Limonene-1,2-epoxide hydrolase from an unclassified Arthrobacter poses a mixed chemical problem at this site. Charged and polar side chains, many on helices, lie near leucine-rich loop surface, so a binder must pair charges and satisfy hydrogen bonds while covering nonpolar patches. All structures and binding effects here were computed from predicted interfaces, not measured.

Target sequence: MSDSTPLECVLGLIRAVESGGGSESVRPYLADDFKLTEWPHVLSPTGAIRDFRETLSGAEQSRTVVRDQHFDIVRSTSEGGRVVLEMNWSATLLLDLPHWNAGETIRARSTAVFEVVDGKIRSQDSYDCYFTEPGQEAVPAGGSVQDGA

Starting nanobody sequence: QVQLQESGGGLVQAGGSLRLSCAASERLSLFGAVGWFRQGPGKEREFAAAILNPFGVTYYADSVKGRFTISRDNDKNTVYLQMNSLKPDDTAVYYCAAGGIGKSRDLSEAFKADYWGQGTQVTVSS

Structure prediction before any mutation:
Amino acid sequence: MSDSTPLECVLGLIRAVESGGGSESVRPYLADDFKLTEWPHVLSPTGAIRDFRETLSGAEQSRTVVRDQHFDIVRSTSEGGRVVLEMNWSATLLLDLPHWNAGETIRARSTAVFEVVDGKIRSQDSYDCYFTEPGQEAVPAGGSVQDGA
Amino acid sequence: QVQLQESGGGLVQAGGSLRLSCAASERLSLFGAVGWFRQGPGKEREFAAAILNPFGVTYYADSVKGRFTISRDNDKNTVYLQMNSLKPDDTAVYYCAAGGIGKSRDLSEAFKADYWGQGTQVTVSS
Repeated sequence: MSDSTPLECVLGLIRAVESGGGSESVRPYLADDFKLTEWPHVLSPTGAIRDFRETLSGAEQSRTVVRDQHFDIVRSTSEGGRVVLEMNWSATLLLDLPHWNAGETIRARSTAVFEVVDGKIRSQDSYDCYFTEPGQEAVPAGGSVQDGA
Repeated sequence: QVQLQESGGGLVQAGGSLRLSCAASERLSLFGAVGWFRQGPGKEREFAAAILNPFGVTYYADSVKGRFTISRDNDKNTVYLQMNSLKPDDTAVYYCAAGGIGKSRDLSEAFKADYWGQGTQVTVSS
């Protein structure tokens, strides 16, 4: 049925998240046994593991916490059903958080690893590095290794 | 149907500590927020503490900040409120609550509780 590549499926999810449409926008991309592993970061120091229902609920609830989510994809790598995205993420906060006030832009450098099976995302591992200091900049896209030998 | 059941209330002397528990009939991460409200004698119910999902960030009313700590155990579907350095003004019925987050920068107004426990009495004596 679907001719979508694993990369196209994952990019579809990314655009659905950016749309701000909540649970119904992301649902078509997720397998029923989907598992999200959120590795520890400043906003979730112990990390989290979420199943399909919890992920949909989180997508819905995010609509009252952030707006204008944007993913700037720096690199993508795809092999078989495995997809890796390296991204700069940003959003405008609707609620005060420990390092930011409502109305401010929250930013992170993110990497996510997906497994796609039968045209649906079965798992996602997320690694998020939030920028908490005023004026802190994301690492430039496509940064090169410098000759330091 | 979501059910919330509090426990751990009681009588304690000023300066003492209590730990409240709230057992939920559903996984806590299914809610936008889980937390605690309280209602003192002759007063309106007021926000005390919450955990905001999906981030897991904790929020406290100014009156309890630094003395109360909210936490959760997702495997047990349980929210805790550790209350230290208790004062007579902390005397109240404490309610566990779960629900979503509306649009407001003030969490006490943004937390739209859909489900409430029956409450547990905390009494702090002089």

Numbering is sequential along each chain, with no antibody scheme applied. All swaps were in the nanobody's binding loops (CDRs).

## Variant 1

Leu30Asp, Leu52Phe and Phe55Pro were made together. In CDR1, Leu30 had packed against target Arg53 and Glu54; in CDR2, Leu52 had grazed target Leu95 and Leu97, and Phe55 had rested on target Leu43. The variant was expected to be a far weaker binder than the start. It had no reliable pose, perhaps because nonpolar packing was sacrificed in both loops.

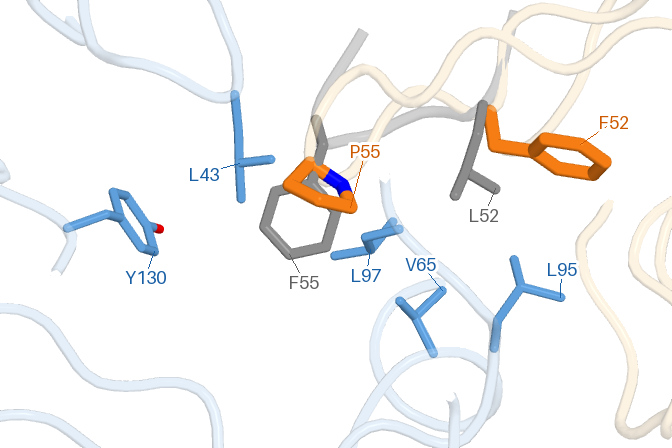
Phe55Pro and Leu52Phe are laid onto the earlier pose near target Leu43, Leu95 and Leu97, with old side chains gray, new ones orange and target residues blue. Only one of the repeated predictions is pictured each time, with dashes for its possible hydrogen bonds; a bond that most other predictions lack is treated as absent in the text.

## Variant 2

Leu30Ser came with Pro54Asn and Arg105Asp. Besides the Leu30 packing, these touched on Pro54's backbone hydrogen bond to target Arg50 and the contact of Arg105, in CDR3, with target Ala102. The set was computed to be unfavorable. Its placement was uncertain, though serine would plausibly cover less surface than leucine.

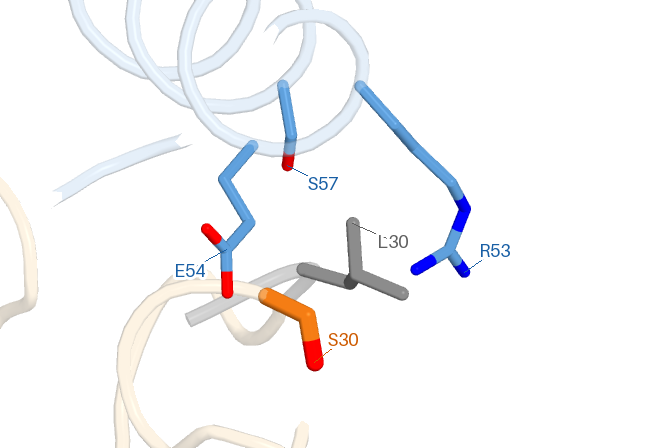
Leu30Ser is shown with target Arg53, Glu54 and Ser57.

## Variant 3

Leu30Asn was combined with Gly32Asn and Tyr59Ser. Gly32 had brushed target Gln61, and Tyr59 had hydrogen-bonded to the backbone of target Asp96. A weaker binder was expected. No dependable pose emerged; serine may have been too short to reach Asp96.

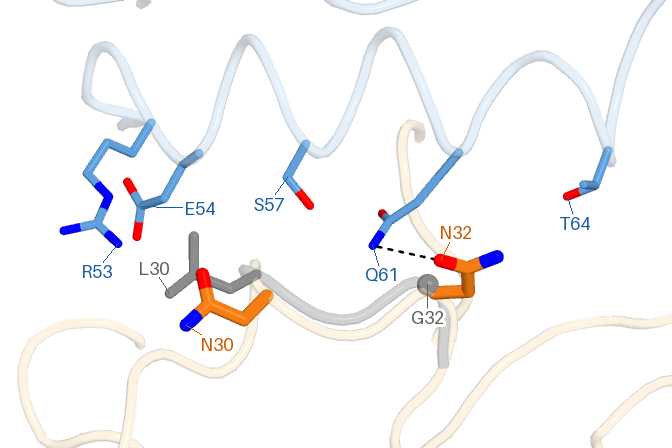
Leu30Asn and Gly32Asn appear near target Arg53, Glu54 and Gln61.

## Variant 4

Tyr59Arg and Arg105Phe replaced the residues that met target Asp96 and Ala102, respectively. The pair was computed to be favorable and became the running best. Arg59, also a long hydrogen-bond donor, kept the bond to the Asp96 backbone, while Phe105 made no consistent contact. The pose shifted: binder Ser29 gained a backbone hydrogen bond to target Gln61, Val57 left target Leu43 and Pro98, and Ile101 lost its bond to target Thr64. These contacts did not readily explain the gain.

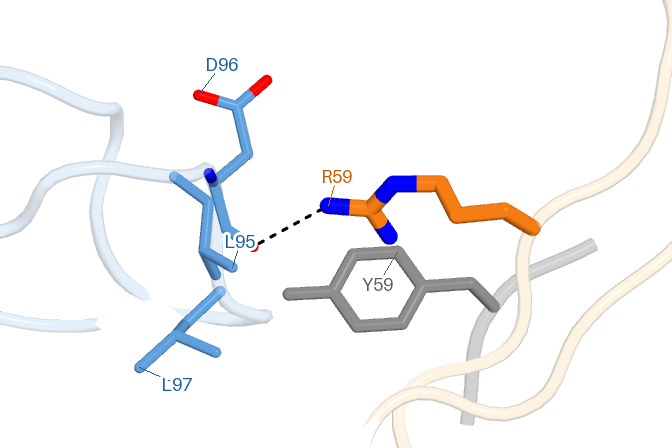
Tyr59Arg is shown with target Leu95, Asp96 and Leu97.

## Variant 5

Ser29Asp and Phe31Ala altered CDR1, where Ser29 had hydrogen-bonded to target Glu54 and both backbones had bonded to target Gln61. Compared with the running best, this was expected to be a much weaker binder. The pose was unresolved. Aspartate may have been repelled by Glu54, or the loop may have needed the phenyl ring for support.

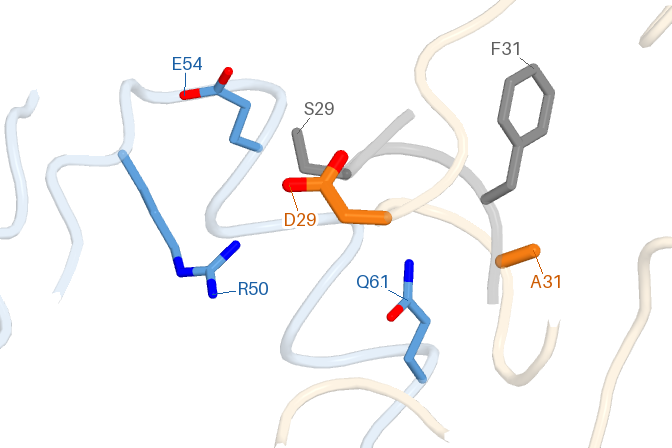
Ser29Asp and Phe31Ala appear with target Arg50, Glu54 and Gln61.

## Variant 6

Glu26Asp, Leu30Gly and Gly102Asn came next. Glu26 had formed a salt bridge with target Arg53, Leu30 had lain against Arg53 and Glu54, and Gly102 had skimmed target Ser57 and Glu60. The combination was computed to be strongly unfavorable and could not be placed reliably. A shorter acid and a missing leucine side chain could both have loosened the hold on Arg53.

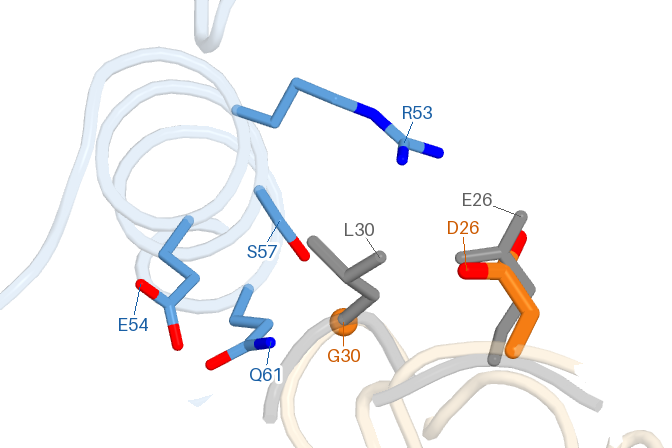
Leu30Gly and Glu26Asp are laid onto the earlier pose beside target Arg53 and Glu54.

## Variant 7

Arg27Lys accompanied Phe31Thr and Leu52Tyr. Arg27 had made salt bridges to target Asp51 and Glu54, despite the like charge of target Arg53 nearby. Phe31 had bonded to target Gln61, and Leu52 had grazed target Leu95. The expectation was a far weaker binder, with no trustworthy pose. Lysine keeps the charge but may span two acids less well than arginine's broad guanidinium group.

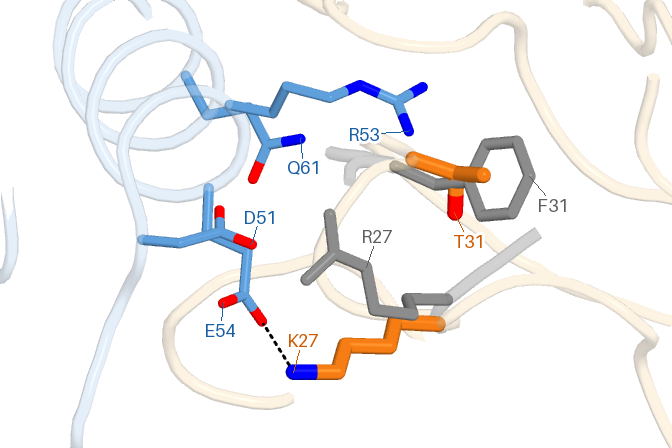
Arg27Lys and Phe31Thr are shown with target Asp51, Glu54 and Gln61.

## Variant 8

Arg27Trp and Gly102Ala changed the partner of target Asp51 and Glu54 and the glycine beside target Ser57. Together they were computed to be highly unfavorable. The binder's position was uncertain; tryptophan cannot form salt bridges, although the alanine could also have been responsible.

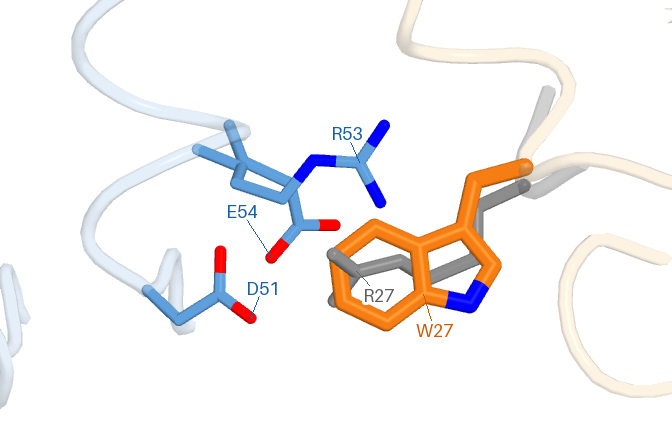
Arg27Trp is laid onto the earlier pose near target Asp51, Arg53 and Glu54.

## Variant 9

Glu26Asn and Phe55Trp were joined by Gly102Ala. Glu26 had paired with target Arg53, Phe55 had nestled among target Leu43, Val65 and Leu97, and Gly102 had made only glancing contact. This variant was expected to bind much more weakly and had no credible pose. Asparagine removed a complementary charge, and tryptophan may have overfilled the nonpolar patch.

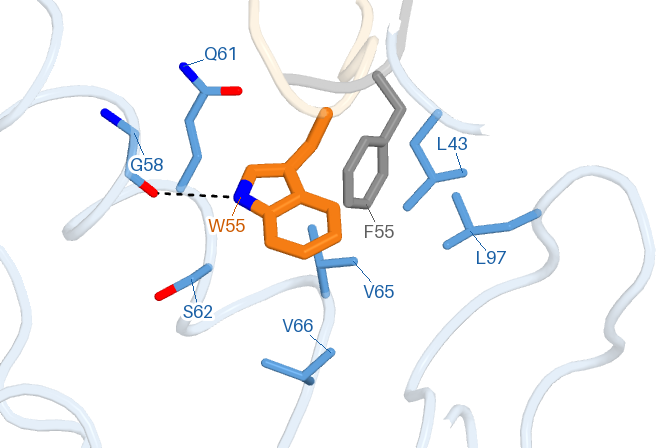
Phe55Trp appears among target Leu43, Val65 and Leu97.

## Variant 10

Arg27Asp, Phe31Asn and Asn53Ile were combined. Arg27 had bridged the target's acids, Phe31 had bonded to target Gln61, and Asn53 had lightly touched Gln61 and Val65. The result was computed to be very unfavorable. Although the pose was unsettled, an aspartate facing target Asp51 and Glu54 would probably be repelled.

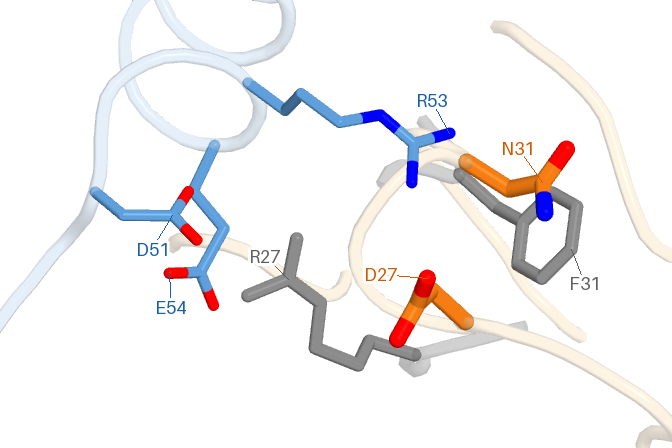
Arg27Asp and Phe31Asn are laid onto the earlier pose near target Asp51, Arg53 and Glu54.

## Variant 11

Gly102Ser alone changed a CDR3 residue that had scarcely met target Ser57 and Glu60. A far weaker binder was expected, and no firm pose remained. Such slight contacts could not explain this. The position may lack room for a side chain or need a backbone shape peculiar to glycine, consistent with the asparagine and alanine variants.

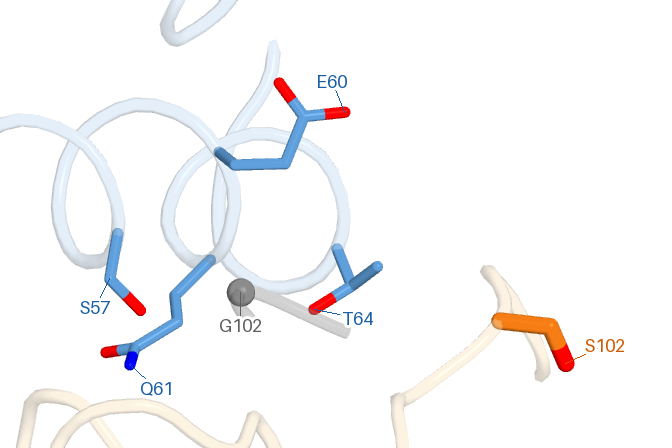
Gly102Ser is laid onto the earlier pose beside target Ser57 and Glu60.

## Variant 12

Gly32Lys put a long, charged side chain where glycine had brushed target Gln61. This single swap was computed to be strongly unfavorable, leaving the placement in doubt. Crowding or a distorted CDR1 seemed plausible, and either would fit the earlier asparagine variant.

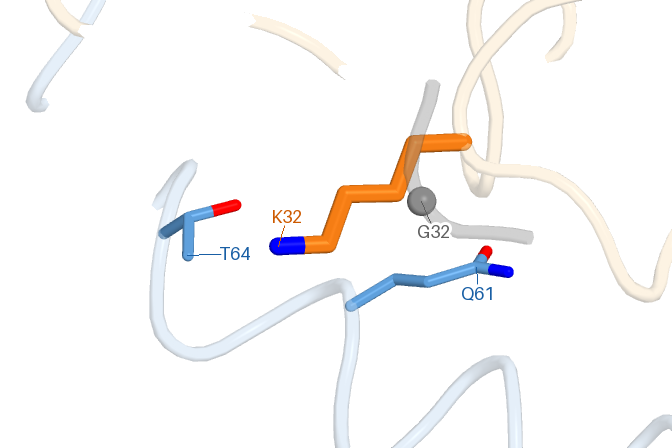
Gly32Lys is shown with target Gln61 and Thr64.

## Variant 13

Arg27Leu, Gly32Gln and Arg59Lys replaced residues that had met target Asp51 and Glu54, Gln61, and Asp96, respectively. The variant was expected to be a much weaker binder. Without a reliable pose, lost salt bridges and added bulk at position 32 were both possible causes.

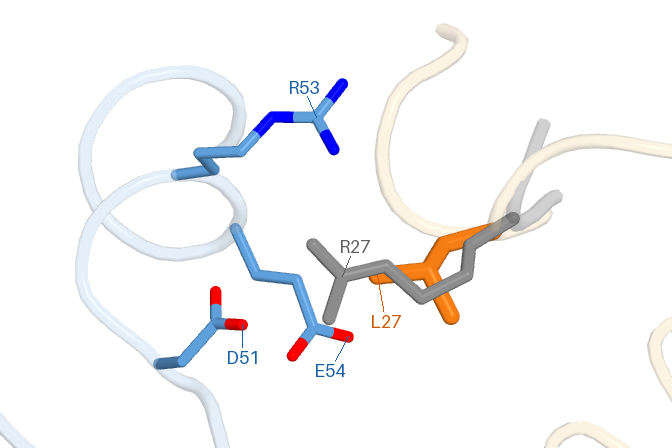
Arg27Leu appears with target Asp51, Arg53 and Glu54.

## Variant 14

Ser29Gly and Pro54Arg were made with Arg59Tyr, a return to the starting residue. Ser29 had bonded to target Glu54 and Gln61, Pro54 had leaned on Gln61, and Arg59 had bonded to the Asp96 backbone. The set was computed to be highly favorable and became the running best.

In a shifted pose, Gly29 bonded to Glu54 and Gln61 through its backbone. Arg54 hydrogen-bonded to target Ser62 and packed on Val65, while Tyr59 both bonded to and lay against Asp96. Binder Leu52 settled onto target Val65 and Leu95, Asn53 gained a backbone bond to target Arg50, and Arg27 no longer sat close to target Arg53. Better seating of both loops probably helped, but no swap could be credited alone.

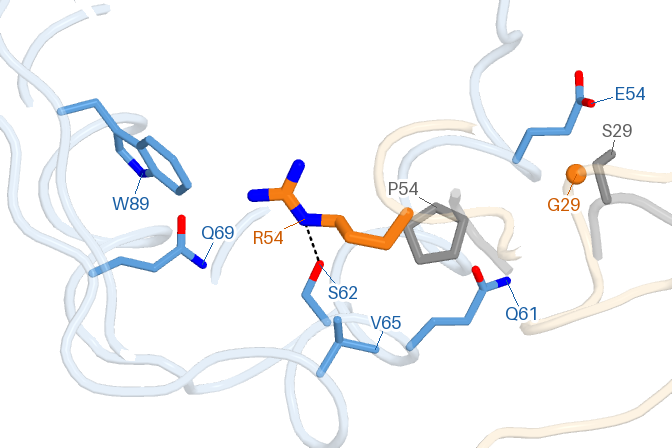
Pro54Arg and Ser29Gly are shown with target Glu54, Gln61, Ser62 and Val65.

## Variant 15

Phe31Gln and Leu52Met altered residues that had bonded to target Gln61 and packed on target Val65 and Leu95, respectively. The pair was expected to give a far weaker binder. Met52 kept the packing, but Gln31 lost the backbone bond and only grazed target Ser57. Binder Phe55 also left target Leu93 and Ile106, and Tyr59 stopped packing on Asp96. The phenyl ring may have held CDR1 in shape, though methionine's part could not be separated.

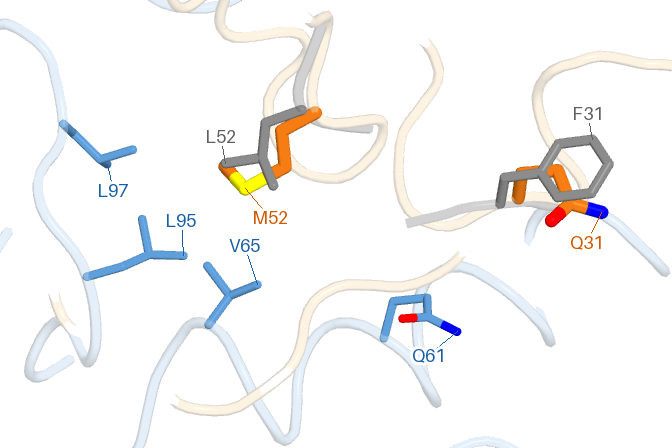
Leu52Met and Phe31Gln appear with target Gln61, Val65 and Leu95.

## Variant 16

Gly56Ile added a branched side chain in CDR2, where glycine had barely reached target Leu43 and Ser44. The swap was computed to be favorable and was kept. Ile56 packed on Ser44 and formed a backbone-to-backbone hydrogen bond with Leu43. This closer fit to the target loop apparently outweighed Phe55's lost contacts with target Leu93, Ile106 and Tyr130.

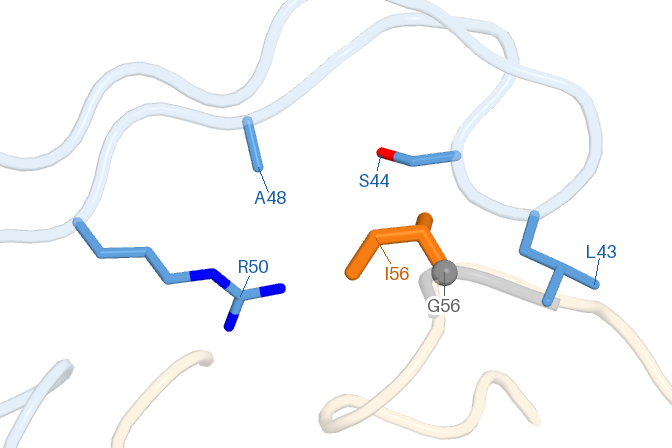
Gly56Ile is shown with target Leu43 and Ser44.

## What the predictions favor

The last variant was the best overall, carrying Ser29Gly, Pro54Arg, Gly56Ile and Arg105Phe. It was expected to be a far stronger binder than the start, and its interface was predicted with confidence.

Final sequence: QVQLQESGGGLVQAGGSLRLSCAASERLGLFGAVGWFRQGPGKEREFAAAILNRFIVTYYADSVKGRFTISRDNDKNTVYLQMNSLKPDDTAVYYCAAGGIGKSFDLSEAFKADYWGQGTQVTVSS

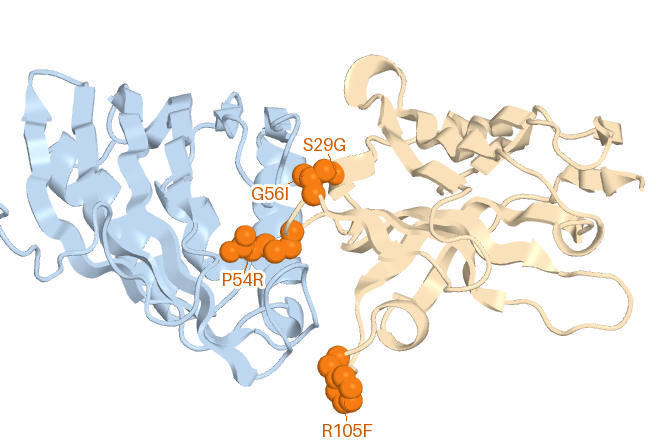
The final complex is shown with the target pale blue, the binder pale orange and side chains that differ from the start as orange spheres.

At the target's charged patch, the predictions favor an acid at binder position 26 for Arg53, arginine at 27 for Asp51 and Glu54, and leucine at 30 against Arg53 and Glu54. Binder Gly29 and Phe31 supply backbone bonds to Glu54 and Gln61.

In CDR2, they favor nonpolar Leu52, Phe55, Ile56 and Val57 over the surface that includes target Leu43, Val65, Leu95 and Leu97. Hydrogen-bonding side chains complete the fit: Asn53 for target Arg50 and Gln61, Arg54 for Ser62 and Gln69, and Tyr59 for the Asp96 backbone. In the final model, CDR3 added Ile101, Phe105 and Leu107 against target Thr64, Ala102 and Leu95, respectively.

The clearest changes to avoid are side chains at binder positions 32 and 102, where single swaps were computed to be very costly. Replacing Glu26, Arg27, Leu30, Phe31, Leu52 or Phe55 was also disfavored, but only in combinations, so those preferences are less certain.